# A helical minibinder against the sheet of cuticle protein 65Ag2

The binder covered a face of β-strands, rich in aromatic side chains and bordered by acidic loops, on larval cuticle protein 65Ag2 from Drosophila melanogaster. It was a 92-residue minibinder whose long third helix lay across these strands, with its first two helices reaching the margins.

Target sequence: AAEEPTIVRSESDVGPESFKYDWETSDGQAAQAVGQLNDIGTENEAISVSGSYRFIADDGQTYQVNYIADKNGFQPQGAHLPVAPVA

Starting binder: SKAIEKMIAIFDEEEAKLEGVNTKDFDKMIKELRKELKKLKRELKKAEKEGSKEAKREARRLQLEIAKVKLMILEMKLISYPKNMLAELMNQ

Co-folded model of the target and the binder:
């Protein structure tokens, strides 16, 4: 019960061409992203996403990962950040 | 929109790599988001069935909403994954 963080901030705005959101928890976990649909209605129609997420590791340090996502996939930045395993 | 569908698939593929991650801090939030996904998918089918120009614009908005929700779930799992990985390394 007391272990789960609570949401202290949450915003979202989604339209037919873009989305934007952010949220933050009481213990400092947070994330945000912006997605934009470009060249709508053409053969070059594409969506690009950029965002970040933040967490506090067991060592007490705050880590933030910035990323983009596009036709080439989900692409985190920062070579010395933890990497998701390949399943 | 094919572009949005491709992005959703990218998020699904990344989430699949995180199968089994302990999301204790986010279990309730993810459950609520999955319920929202079900509602959004029903609304999308309804808009696609109508076929009007306004319904097509609404369908695109709903696809973006679905993508947003899936990205939120993915981020919650990504946040949880480094904590699980560090704990495993320390316990090895």

Nothing was tested at the bench; all structures and effects on binding were computed. Each round made replacements in the parent, the best binder up to that point.

## The third helix and the aromatic strands

Round 1 changed Ile4 to Val, Lys68 to Met and Leu89 to Glu, and was predicted to be about neutral. Met68 lay against the target's Val14, Phe19 and Tyr21, as the lysine had, but traded a hydrogen bond to Ser12 for simple packing. Val4 still met target Leu37, and position 89 had no lasting contact. The parent was kept.

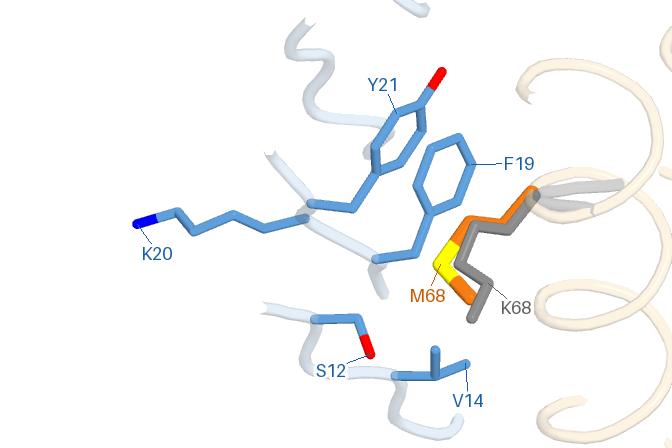
Lys68 to Met, with the old side chain in gray, the new in orange, and target Ser12, Val14, Phe19 and Tyr21 in blue. Dashes in these pictures mark polar contacts in a single prediction; the discussion ignores those that don't recur across predictions.

Round 2, Arg42 to Lys with Pro82 to Asn, outperformed the parent in silico and took its place. Asn82 kept the proline's contact with target Phe55 and added a hydrogen bond to Tyr53, while binder Leu86 and Met90 reached target Tyr63 and Asp59, respectively. Removing a proline may also have made the helix more regular. Position 42 held no steady contact, so Asn82 was the likelier cause, though it was not tested alone.

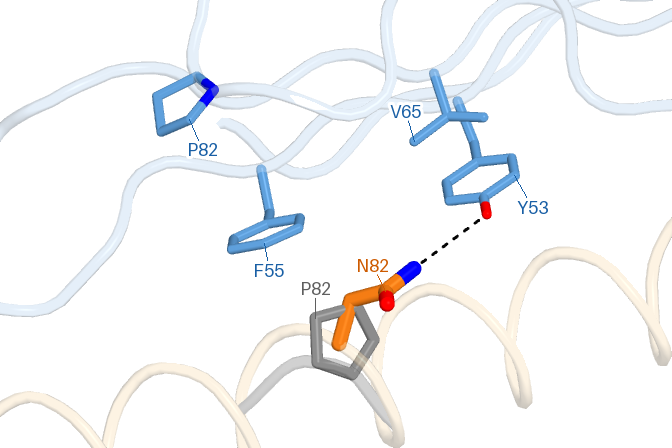
Pro82 to Asn, beside target Tyr53, Phe55 and Val65.

In round 3, Ile4 to Val, Lys68 to Met and Leu78 to Gln left predicted binding about the same, and none was retained. Gln78 rested on target Tyr53 and Phe74 just as the leucine had, suggesting that this spot could accept a polar side chain of similar size.

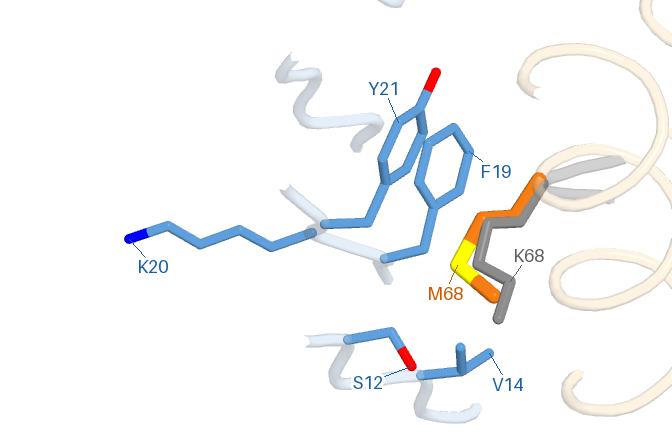
Lys68 to Met, among target Ser12, Val14, Phe19 and Tyr21.

Round 4 combined Ile4 to Val, Ala67 to Leu and Lys68 to Met, with too little predicted effect to change the parent. The larger Leu67 reached target Phe19, and binder Phe11 settled against target Ala69 and Phe74. However, binder Met7 lost target Val49 and binder Ile10 lost Phe74, so gains and losses may have cancelled.

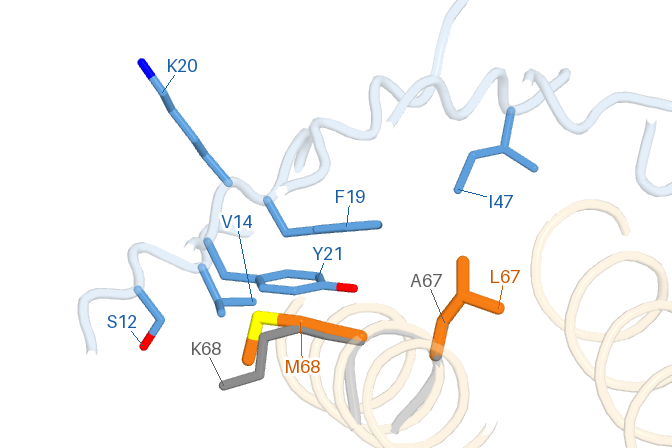
Lys68 to Met and Ala67 to Leu, with target Val14, Phe19, Tyr21 and Ile47.

Round 5 made Gln63 to Lys, Lys68 to Met and Leu78 to Gln, a set predicted to strengthen binding, and all three were carried forward. Met68 and Gln78 had the same partners as in round 3, which differed only in having Val4 and Gln63. Lys63 made no stable contact, so the contacts did not explain the gain; its positive charge may have suited the acidic target at a distance.

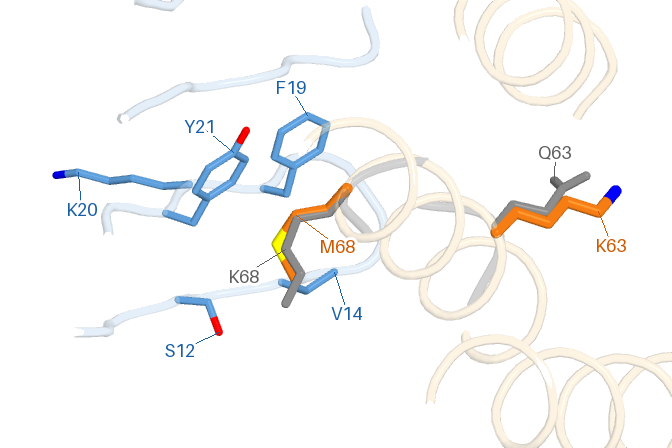
Lys68 to Met and Gln63 to Lys, shown with target Ser12, Val14, Phe19 and Tyr21.

## The margins of the interface

For round 6, Asn84 to Gln and Met85 to Glu, the predicted effect was negligible and the parent stood. Neither position engaged the target steadily before or after, although binder Asn82 picked up a hydrogen bond to target His80.

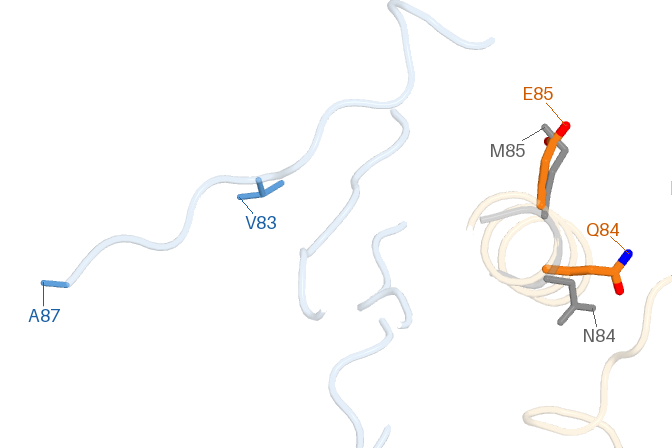
Met85 to Glu and Asn84 to Gln, with target Val83 and Ala87.

Ala67 to Leu, Met85 to Glu and Leu89 to Glu followed in round 7, performed much like the parent in silico, and were dropped. The glutamates found no partner. Leu67 again reached target Phe19, accompanied by the same exchange of first-helix contacts as in round 4.

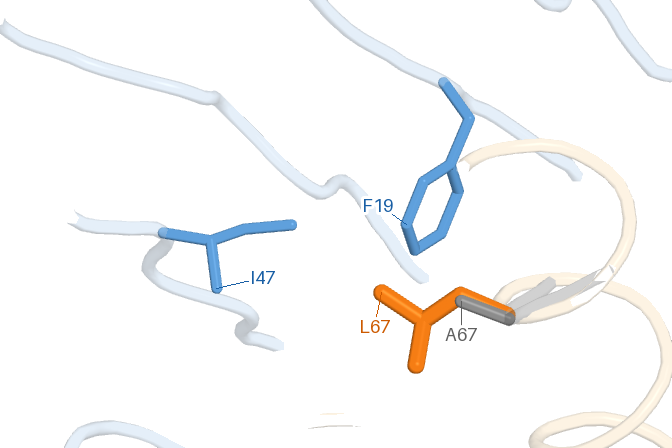
Ala67 to Leu, near target Phe19 and Ile47.

Round 8 paired Ile4 to Val with Leu89 to Glu and was predicted to be essentially neutral. The shorter valine still covered target Leu37, and Glu89 stayed out of the interface. The parent was unchanged.

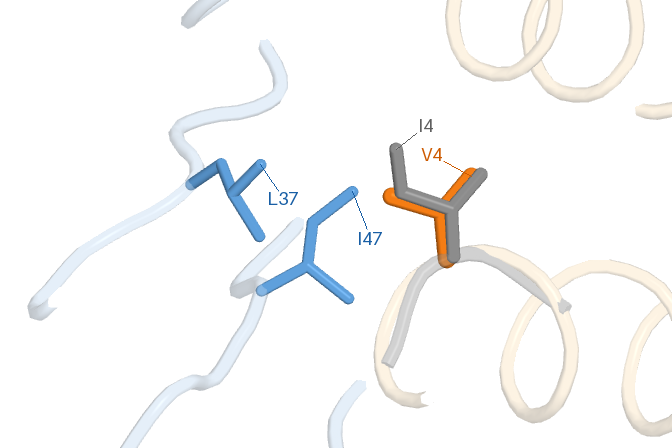
Ile4 to Val, next to target Leu37 and Ile47.

Round 9 tried Ala67 to Leu with Leu89 to Glu; predicted binding hardly moved, and neither was kept. As in every design with Leu67, contact with target Phe19 came with binder Met7 leaving target Val49 and binder Ile10 leaving target Phe74. Extra bulk here seemed to redistribute packing without improving it.

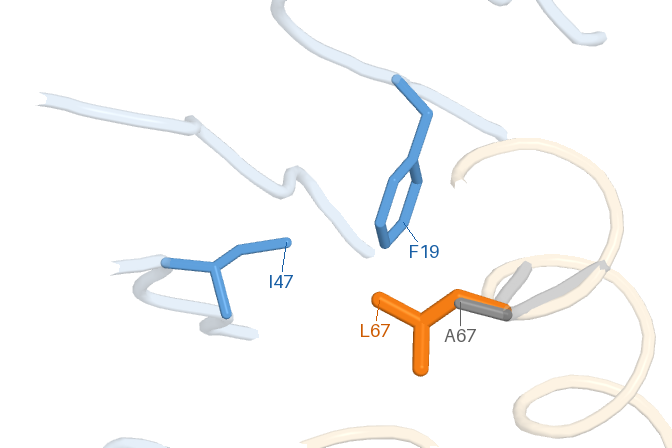
Ala67 to Leu, with target Phe19 and Ile47.

## The first helix and its surroundings

In round 10, Met7 to Ser and Arg60 to Met were predicted to weaken binding and were discarded. Met7 had spanned target Ile47, Val49, Ala69 and Asp70, whereas the small, polar serine reached only Ile47. Arg60 had hydrogen-bonded to the backbone of target Pro16 and lain along Pro16, Leu37 and Ile40. Methionine could not donate that bond and only grazed Pro16 and Leu37. Either loss could have accounted for the result.

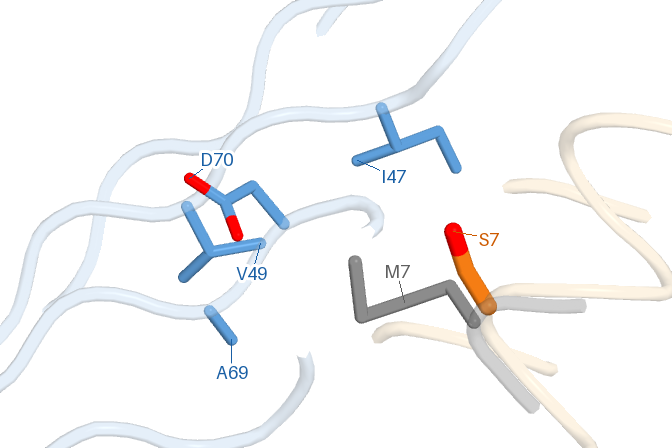
Met7 to Ser, with target Ile47, Val49, Ala69 and Asp70.

Round 11 introduced Lys2 to Met, Ile4 to Val and Leu89 to Glu. The predicted effect was positive, and this design became the parent. Round 8 had tested the latter two on the same parent with little change, which pointed to Met2. The contacts offered no reason: Lys2 had only brushed target Glu45, and Met2 had no steady partner.

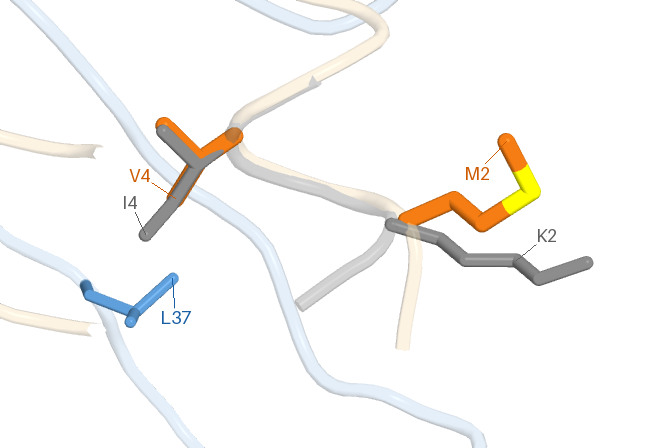
Ile4 to Val and Lys2 to Met, with target Leu37.

## Across the face of the sheet

Round 12, with Ala3 to Met, Phe11 to Tyr and Ile79 to Met, underperformed in silico and was set aside. Met3 reached target Leu37 while binder Val4 lost it, and Tyr11 gave up a light touch on target Phe74. Met79 kept target Trp23 and Tyr53 but exchanged Phe55 for Gln29. Poorer hydrophobic packing on either helix was a plausible cause.

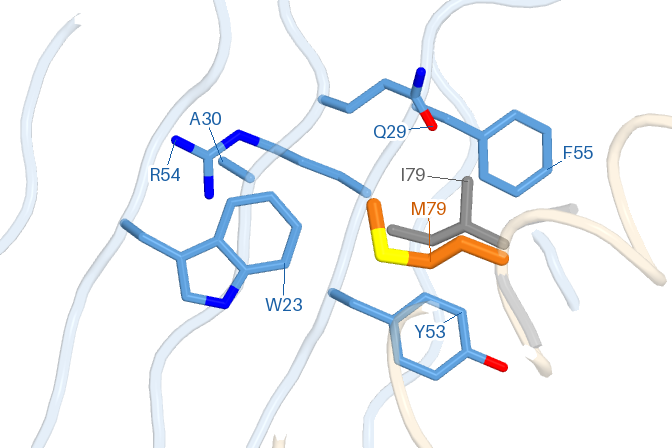
Ile79 to Met, among target Trp23, Gln29, Tyr53 and Phe55.

Round 13 changed Glu14 to Leu, Arg61 to Leu and Met72 to Val, and was predicted to be strongly deleterious, so the parent remained. Leu61 kept target Val14 and Gly15 but no longer reached Pro16. Leu14 still met target Phe74 and Val72 still met target Tyr21, while the first helix shed some packing. These shifts did not fully explain so large a drop. Losing a positive charge and shortening the side chain over Tyr21 may both have contributed.

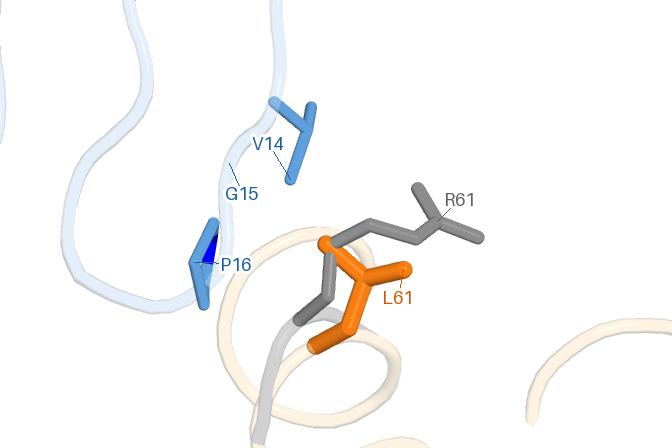
Arg61 to Leu, beside target Val14, Gly15 and Pro16.

In round 14, Asp27 to Tyr and Ile79 to Tyr had a negative predicted effect and were not adopted. Binder position 27 went from a glancing contact with target Glu4 to a backbone hydrogen bond, but nearby binder Asp25 and Met29 lost target Pro5 and Thr25. Tyr79 held target Tyr53 and Phe55 while exchanging Trp23 for Gln29. Like Met79, it did not bridge the aromatic cluster as isoleucine had, although neither replacement was tested alone.

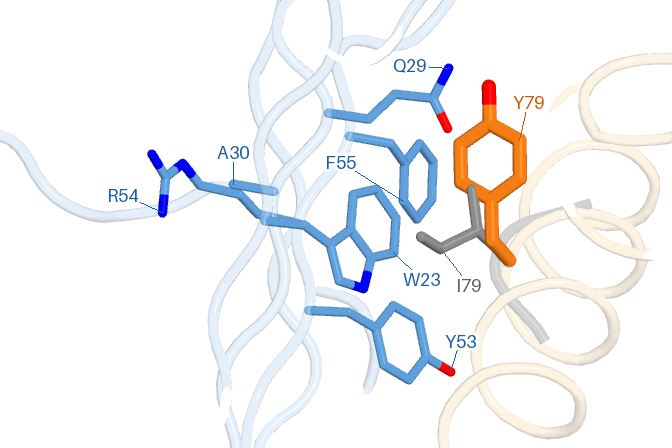
Ile79 to Tyr, among target Trp23, Gln29, Tyr53 and Phe55.

## The whole interface

The best design came from round 11 and far outperformed the starting binder in silico. It carried Lys2 to Met, Ile4 to Val, Arg42 to Lys, Gln63 to Lys, Lys68 to Met, Leu78 to Gln, Pro82 to Asn and Leu89 to Glu.

Final binder: SMAVEKMIAIFDEEEAKLEGVNTKDFDKMIKELRKELKKLKKELKKAEKEGSKEAKREARRLKLEIAMVKLMILEMKQISYNKNMLAEEMNQ

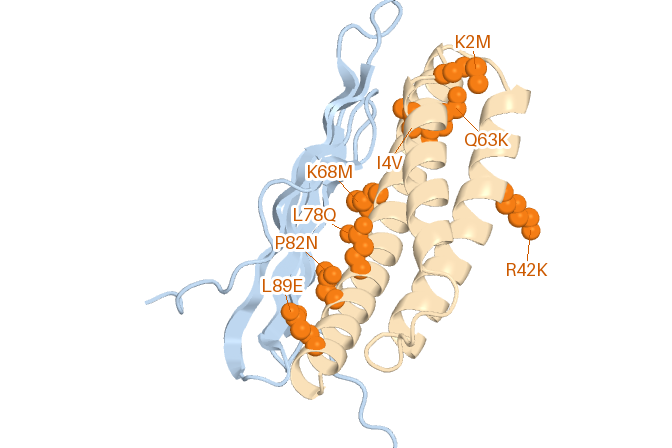
The final complex, with the target in pale blue, the binder in pale orange and the side chains that differ from the start as orange spheres.

The predictions favored a third helix that laid nonpolar side chains on the target's aromatic rings: binder Leu71 and Met72 on Tyr21, Leu74 on Phe74, Met76 on Trp23, and Ile79 across Trp23, Tyr53 and Phe55. The target's tyrosines also took polar partners, with binder Glu75 hydrogen-bonding to Tyr21 and Tyr67, and binder Asn82 to Tyr53. Toward one edge, the favored designs kept a long nonpolar side chain at binder position 7 and arginines at 60 and 61 around target Pro16. Methionine was preferred to lysine at binder position 2, while positions 4, 67, 68, 78, 84, 85 and 89 tolerated the alternatives tried.

Judging from combined replacements, the changes to avoid were shrinking binder Met7 or Met72, making Glu14, Arg60 or Arg61 nonpolar, and exchanging Ile79 for a longer or bulkier side chain.